The target was the acyl-CoA thioester hydrolase YbgC from Aneurinibacillus, and the binder was a 63-residue miniprotein. The site comprised an exposed strand of the target, a neighbouring helix and the surrounding loops. All structures and binding outcomes were computational estimates, and none was measured.

Target sequence: MTEENGKWFETTVRVRYADTDQMQVVYHSNYLIWFEVGRTEMIRDIGYAYRRFEDLGFMLPLSETNLKYKKAARYDEELLIRTQVVKCEGVRLVFGYEIRRLSDHELLVTGETHHIWTTTELKPVRIEKKMPELYEIMKRYERV

Starting binder: EDIVKDYPVGDGATVRITLKPNGSLKFDIKDASPKSQAKILDEILKEDPELHKLWKELFLKNQ

The predicted pose of the binder on its target:
Amino acid sequence: MTEENGKWFETTVRVRYADTDQMQVVYHSNYLIWFEVGRTEMIRDIGYAYRRFEDLGFMLPLSETNLKYKKAARYDEELLIRTQVVKCEGVRLVFGYEIRRLSDHELLVTGETHHIWTTTELKPVRIEKKMPELYEIMKRYERV
Amino acid sequence: EDIVKDYPVGDGATVRITLKPNGSLKFDIKDASPKSQAKILDEILKEDPELHKLWKELFLKNQ
């Protein structure tokens, strides 16, 4: 086990009025959008900024999402979006997430997204030979 | 007791929603889907307003 296993990659968003309902509480599906922000920013941080997997002939479609809403977020709060690699094995890639209020670090939402590497025709594919640098980076961060 | 419902999402994928008594919601997609999960959840809540109402009640009660 190294310092890199299970590393959390962090980014922040500010809750905008458009993200909330009439009571200024974040609309539920926005947390899923912020999961996407988290993994997209993580992928950029590890050196794949400006690349799209489709340009390389691959897709990473969703096969499962688990989330648990614990506490509400409100208009104008800043949120810490935390993303880690839970599993990178075979055709599977699993990200884990925490969304916390930045001011007090209160845990608001947790979740996982499960993905399958595919061709653009949605056929499962192993990427360790196709994108070996990416695969090795993901394995280095994988939570044990 | 948990409320469990399944929803087809139109691309060969199926979503299972589990609503717990404490207001937590689990969202499982069976099979691969290229759709955004946020879009899928929004579609489900539009199609099942009873689930949406119950979830909001439990979530607000447990704040």

Each step mutated the baseline, meaning the best design up to that point. Mutated residues belong to the binder, and their contact partners to the target.

Step 1 introduced K30R at a loop position with no consistent target contact. When it entered the baseline, predicted binding declined. The arginine reached target E64, and the adjacent binder strand formed backbone hydrogen bonds to L67 and Y69, but binder F27 lost target L32 and T65, and binder I29 lost L62. Those packing losses may have outweighed the gains.

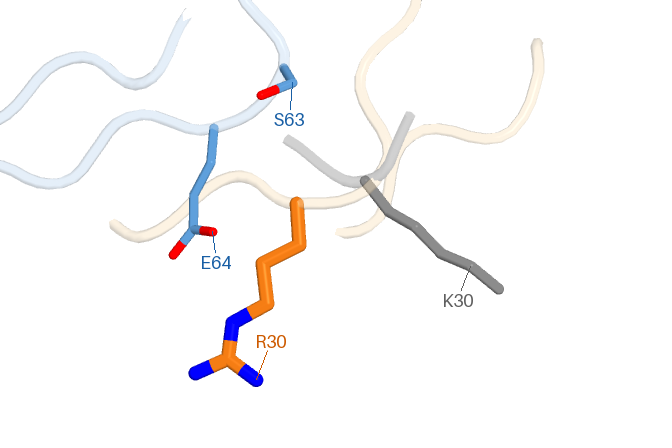
Binder K30R beside target S63 and E64, with the old side chain gray, the new one orange and target residues blue. Here and below, any dashes link polar atoms that lie close in one sampled model; a bond that most other predictions lack is treated as absent in the text.

Step 2 made I29T in the interface strand, where isoleucine rested against target L62 and S63. Predicted binding was greatly reduced, and the binder could not be placed reliably. Threonine is smaller and more polar, suggesting that this position needed a substantial aliphatic side chain.

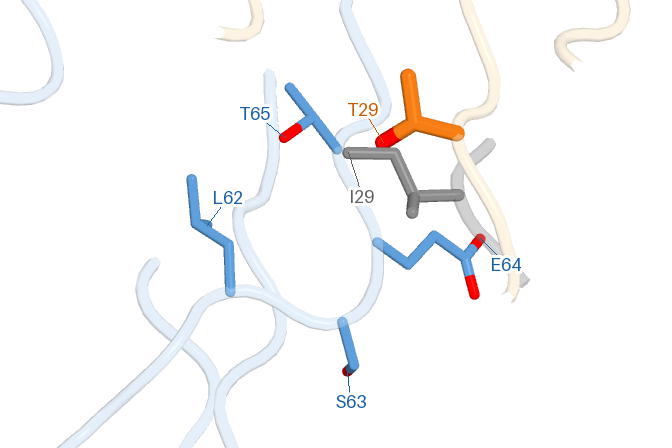
I29T with target L62, S63, E64 and T65.

Step 3 combined A32F, at a loop alanine touching target P61, with W55H, at a second-helix tryptophan lying against H28 and Y69. Set against the baseline, the variant was far inferior in computed binding. No dependable complex emerged, so contacts could not explain the result.

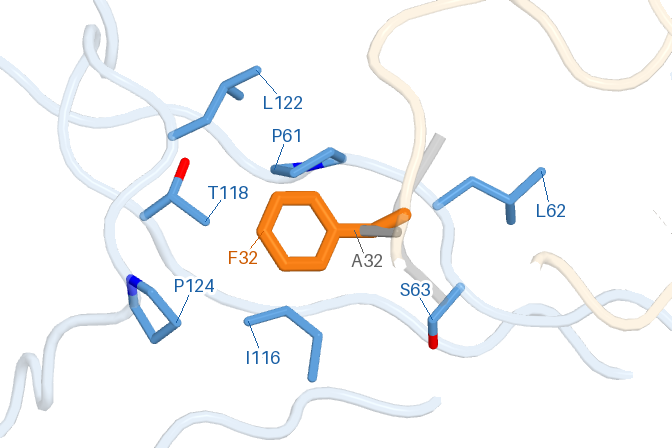
A32F with target P61, S63, I116, T118, L122 and P124.

Step 4 paired H52S with W55Y in the second helix. The histidine had no stable partner, while the tryptophan met target H28 and Y69. With both in place, the binder was predicted to underperform the baseline by a wide margin. Its placement was again uncertain, and neither mutation could be singled out.

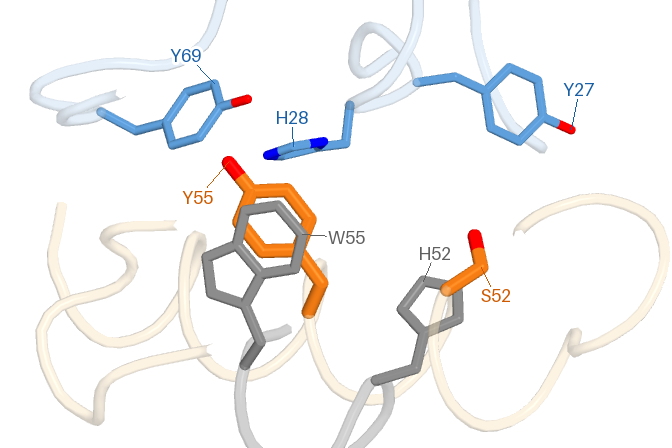
W55Y and H52S near target Y27, H28 and Y69.

Step 5 introduced L25I, A32F and Q37E. The strand leucine grazed target L67 and Y69, the alanine touched P61, and the first-helix glutamine met L32 and L62. Carrying these mutations, the modelled complex appeared more stable, and it became the baseline. Binder I25 made a backbone hydrogen bond to L67, and F32 spread across P61, S63, I116, T118, L122 and P124. Binder E37 lay against target L32 and T65 and formed a salt bridge with R39. Nonpolar burial and charge pairing plausibly both helped. Evidently A32F was tolerable in this setting, despite step 3.

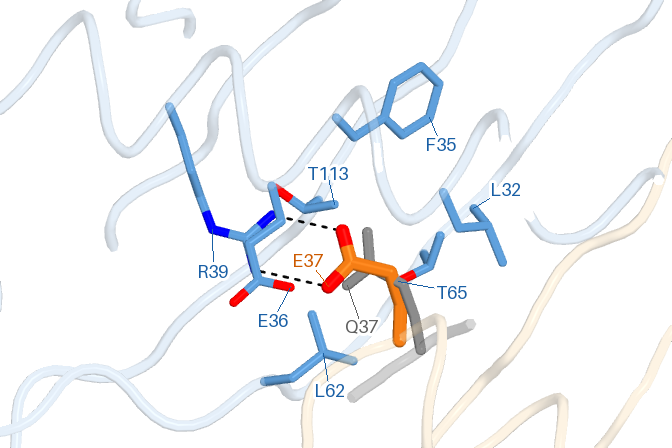
Q37E with target L32, E36, R39 and T65.

Step 6 made F27M and A38K. The strand phenylalanine touched target L32 and T65, and the first-helix alanine touched L32 and I33. When both were introduced, predicted binding improved, and they were kept. Methionine retained the packing and backbone hydrogen bond with T65 but gave up L32. Lysine lay along target I33 and hydrogen-bonded to S29 and N30. Its long chain and polar tip seemed suited to this mixed surface, although its effect was not isolated.

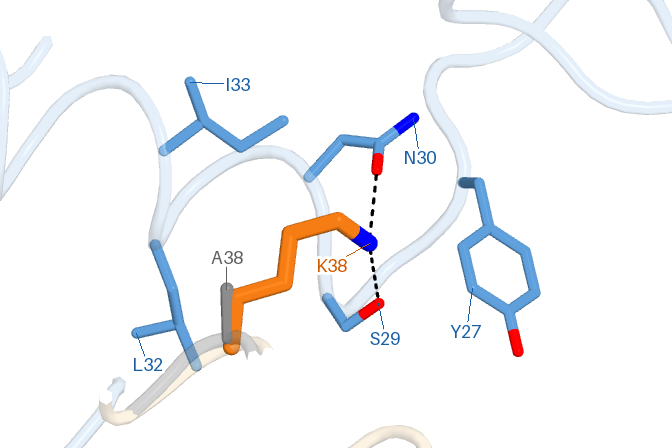
A38K with target S29, N30, L32 and I33.

Step 7 combined P34L, at a loop proline touching target L122, with W55H, at the tryptophan against H28 and Y69. Computed binding was stronger, and the pair was carried forward. Leucine added M59 and P61 to its partners, probably covering this nonpolar patch more fully. Histidine kept the tryptophan's neighbours and hydrogen-bonded to Y69. Both mutations from step 3 were now in the baseline, so their effects apparently depended on the surrounding sequence.

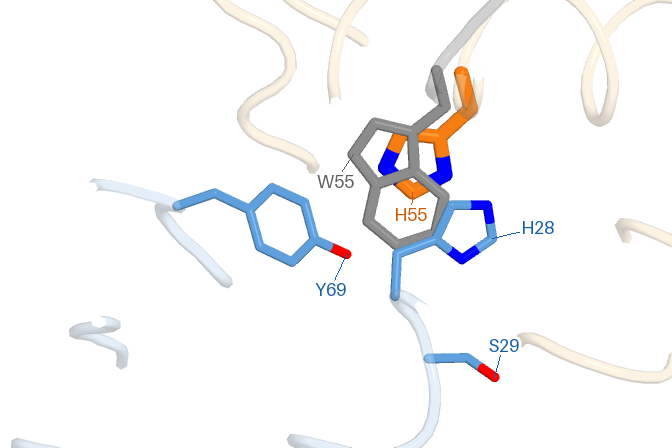
W55H with target H28, S29 and Y69.

Step 8 introduced S24Y and Q63E. The strand serine touched target K68, while the terminal glutamine met K71 and A72 and hydrogen-bonded to the A72 backbone. The variant's predicted binding was inferior to the baseline's. Tyrosine contacted N66 instead, and glutamate traded K71 and the hydrogen bond for a salt bridge with R74. Contacts shifted elsewhere too, leaving the cause unclear.

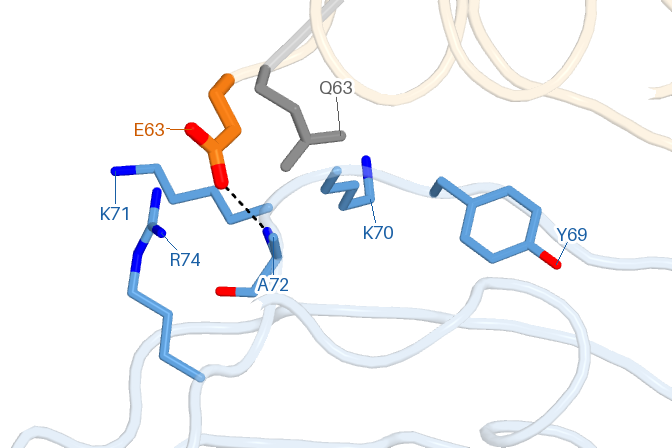
Q63E with target K71, A72 and R74.

Step 9 made F59V in the second helix, where phenylalanine touched target V25, H28 and Y69. With valine in place, the binder was expected to outbind the baseline, which it replaced. Valine kept H28 and Y69, while hydrogen bonds from binder H55 to Y69 and binder Q63 to A72 disappeared. A compact side chain may have let the helix settle better, but the contacts did not explain the gain.

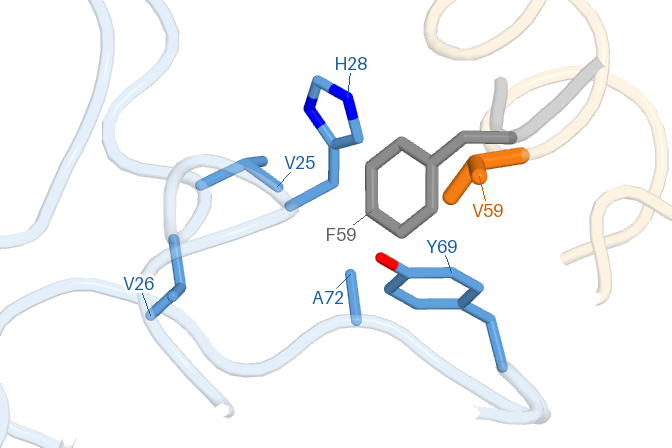
F59V with target V25, H28 and Y69.

Step 10 paired K35R, at a loop lysine skimming target L62, with L41K, at a first-helix leucine against S29 and L32. Carrying both, the modelled complex appeared much less stable. Arginine formed a salt bridge with target E54, and the new lysine left L32 for I33 and a hydrogen bond to N30. Binder F32 lost T118 and L122, and binder S33 lost its backbone bond to L62. Placing a charge beside a nonpolar surface may have displaced the binder.

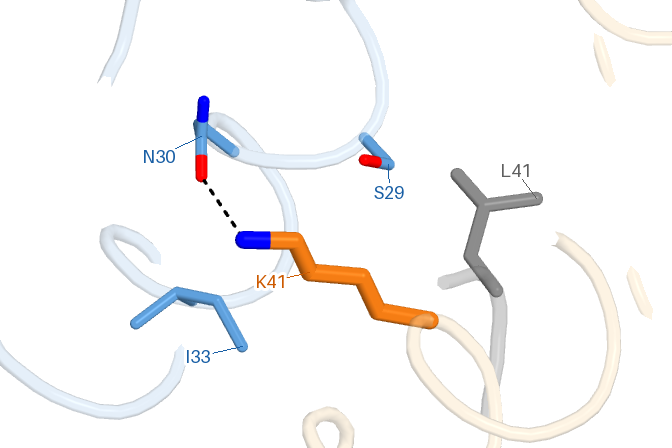
L41K with target S29, N30 and I33, the old binder laid onto the new pose.

Step 11 made I29H and D42S. The isoleucine touched target L62 and S63, with a backbone hydrogen bond to the latter, and the first-helix aspartate hydrogen-bonded to S29. When these entered the baseline, predicted binding fell sharply. Histidine kept the same contacts, but serine only brushed target S29, and binder K38 also lost its bond to that residue. The lost hydrogen bonds, the more polar side chain at position 29, or both could have been responsible.

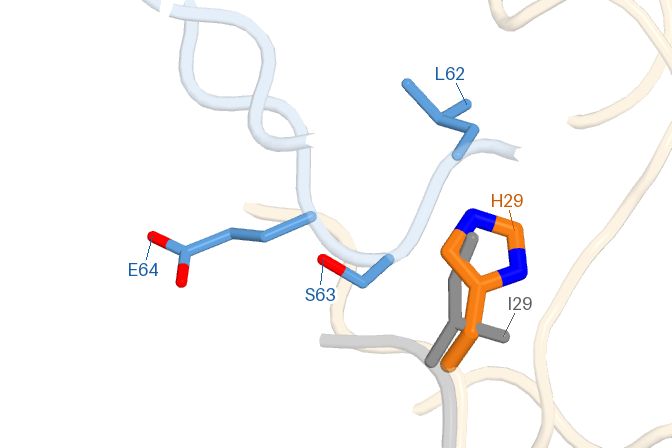
I29H with target L62, S63 and E64.

Step 12 introduced K26R, D28L and K56E. On the strand, K26 touched target N66 and formed a salt bridge with E64, whose like charge lay near D28. In the second helix, K56 touched target H28. Computed binding was essentially unchanged, and the baseline stayed. Arginine preserved the salt bridge and leucine rested against E64, while glutamate kept H28 but approached target D21. One repulsion may simply have replaced another.

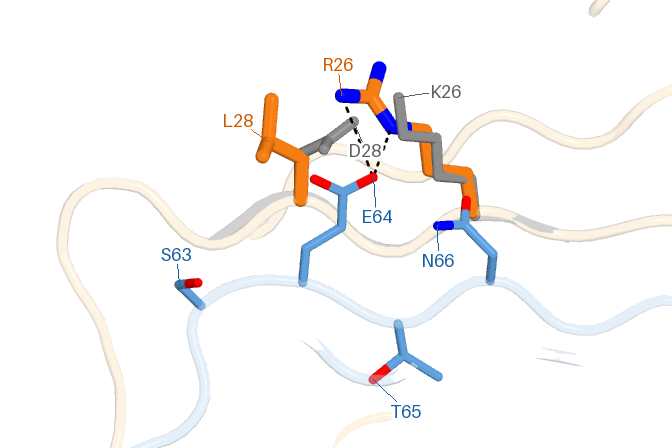
K26R and D28L with target E64 and N66.

Step 13 combined I29H, again at the isoleucine against target L62 and S63, with S36Y, at a loop serine grazing E36 and L62. The variant was far inferior in predicted binding. Tyrosine hydrogen-bonded to target E36 and histidine retained its partners, while binder F32 lost S63. Together with steps 2 and 11, this suggested that polar residues suited position 29 poorly even when contacts persisted.

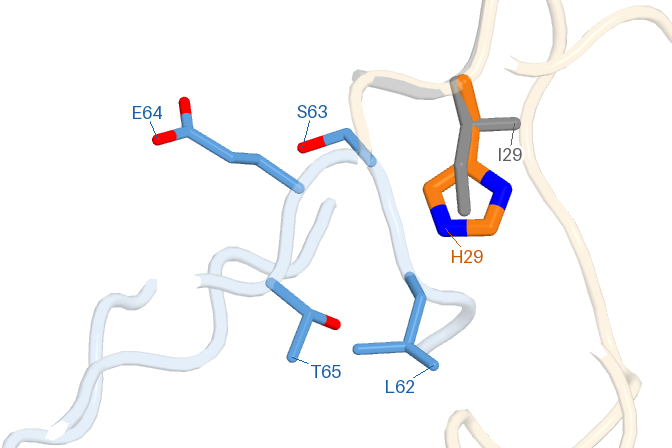
I29H with target L62, S63, E64 and T65.

Step 14 made K26R and K56E, replacing the lysines that met target E64 and N66, and target H28, respectively. With these in place, the binder was predicted to match the baseline and was not adopted. Those contacts all survived, suggesting that either positive residue served at position 26 and that charge mattered little at 56.

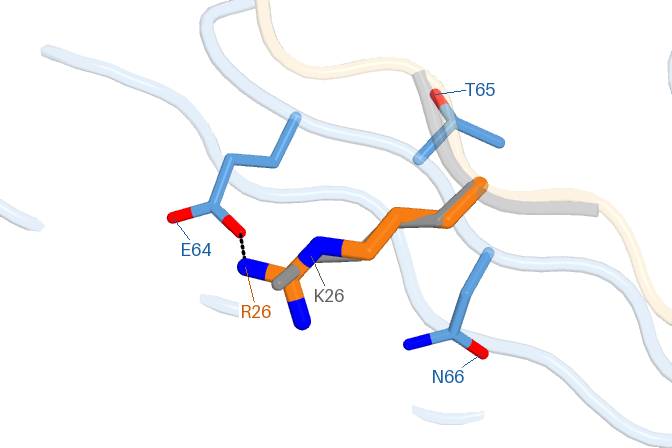
K26R with target E64, T65 and N66.

Step 15 paired K26R, at the lysine bridging to target E64, with K35M, at the lysine skimming L62. The modelled complex appeared about as stable as the baseline, which was retained. The salt bridge persisted and methionine remained peripheral, probably burying little additional surface.

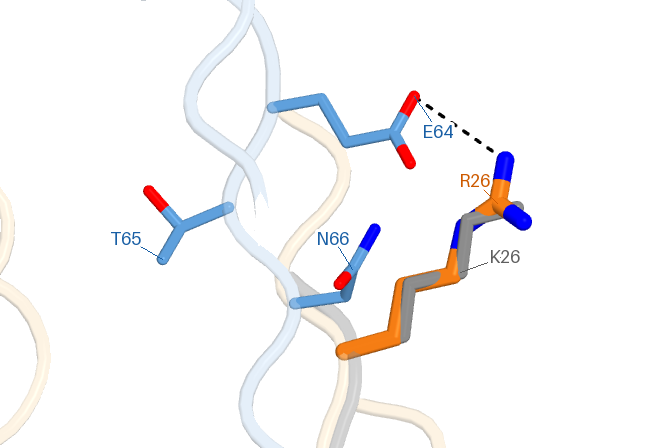
K26R beside target E64, T65 and N66.

Step 16 introduced L34K, K35E and V59L. L34 covered target M59, P61 and L122, K35 grazed L62, and V59 met H28 and Y69. When all three were introduced, predicted binding declined. The new lysine lost P61, while glutamate and leucine kept their predecessors' partners. A charge on the nonpolar patch was a plausible, though unisolated, cause.

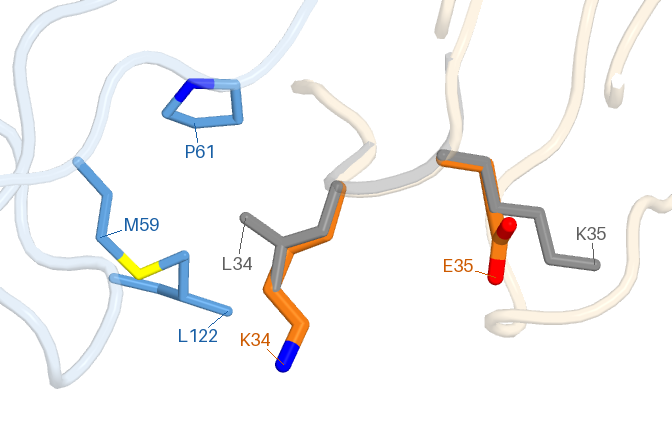
L34K and K35E near target M59, P61 and L122.

The best design was that of step 9, carrying L25I, F27M, A32F, P34L, Q37E, A38K, W55H and F59V. Its interface was modelled with confidence, and its predicted binding far exceeded that of the starting binder.

Final binder: EDIVKDYPVGDGATVRITLKPNGSIKMDIKDFSLKSEKKILDEILKEDPELHKLHKELVLKNQ

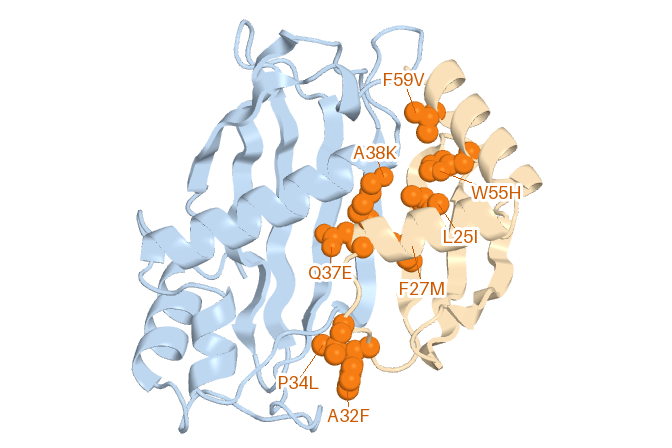
The final complex, with the target pale blue, the binder pale orange and side chains differing from the start as orange spheres.

Overall, the predictions favored backbone pairing of binder positions 25, 27, 29 and 33 with target L67, T65, S63 and L62, with isoleucine at 29. They also favored large nonpolar residues at 32 and 34 over the target patch around P61 and L122. In the first helix, the preferred designs had an acid at 37 for target R39, leucine at 41 against target L32, and hydrogen-bonding residues at 38 and 42 near target S29. Lysine or arginine at 26 complemented target E64, while histidine at 55 and a compact valine at 59 suited target H28 and Y69. The predictions disfavored polar replacements at 29 and, less certainly because these were tested only in combination, lysine at 34 or 41 and serine at 42. New salt bridges at the periphery did not appear to compensate for disturbing the existing interface.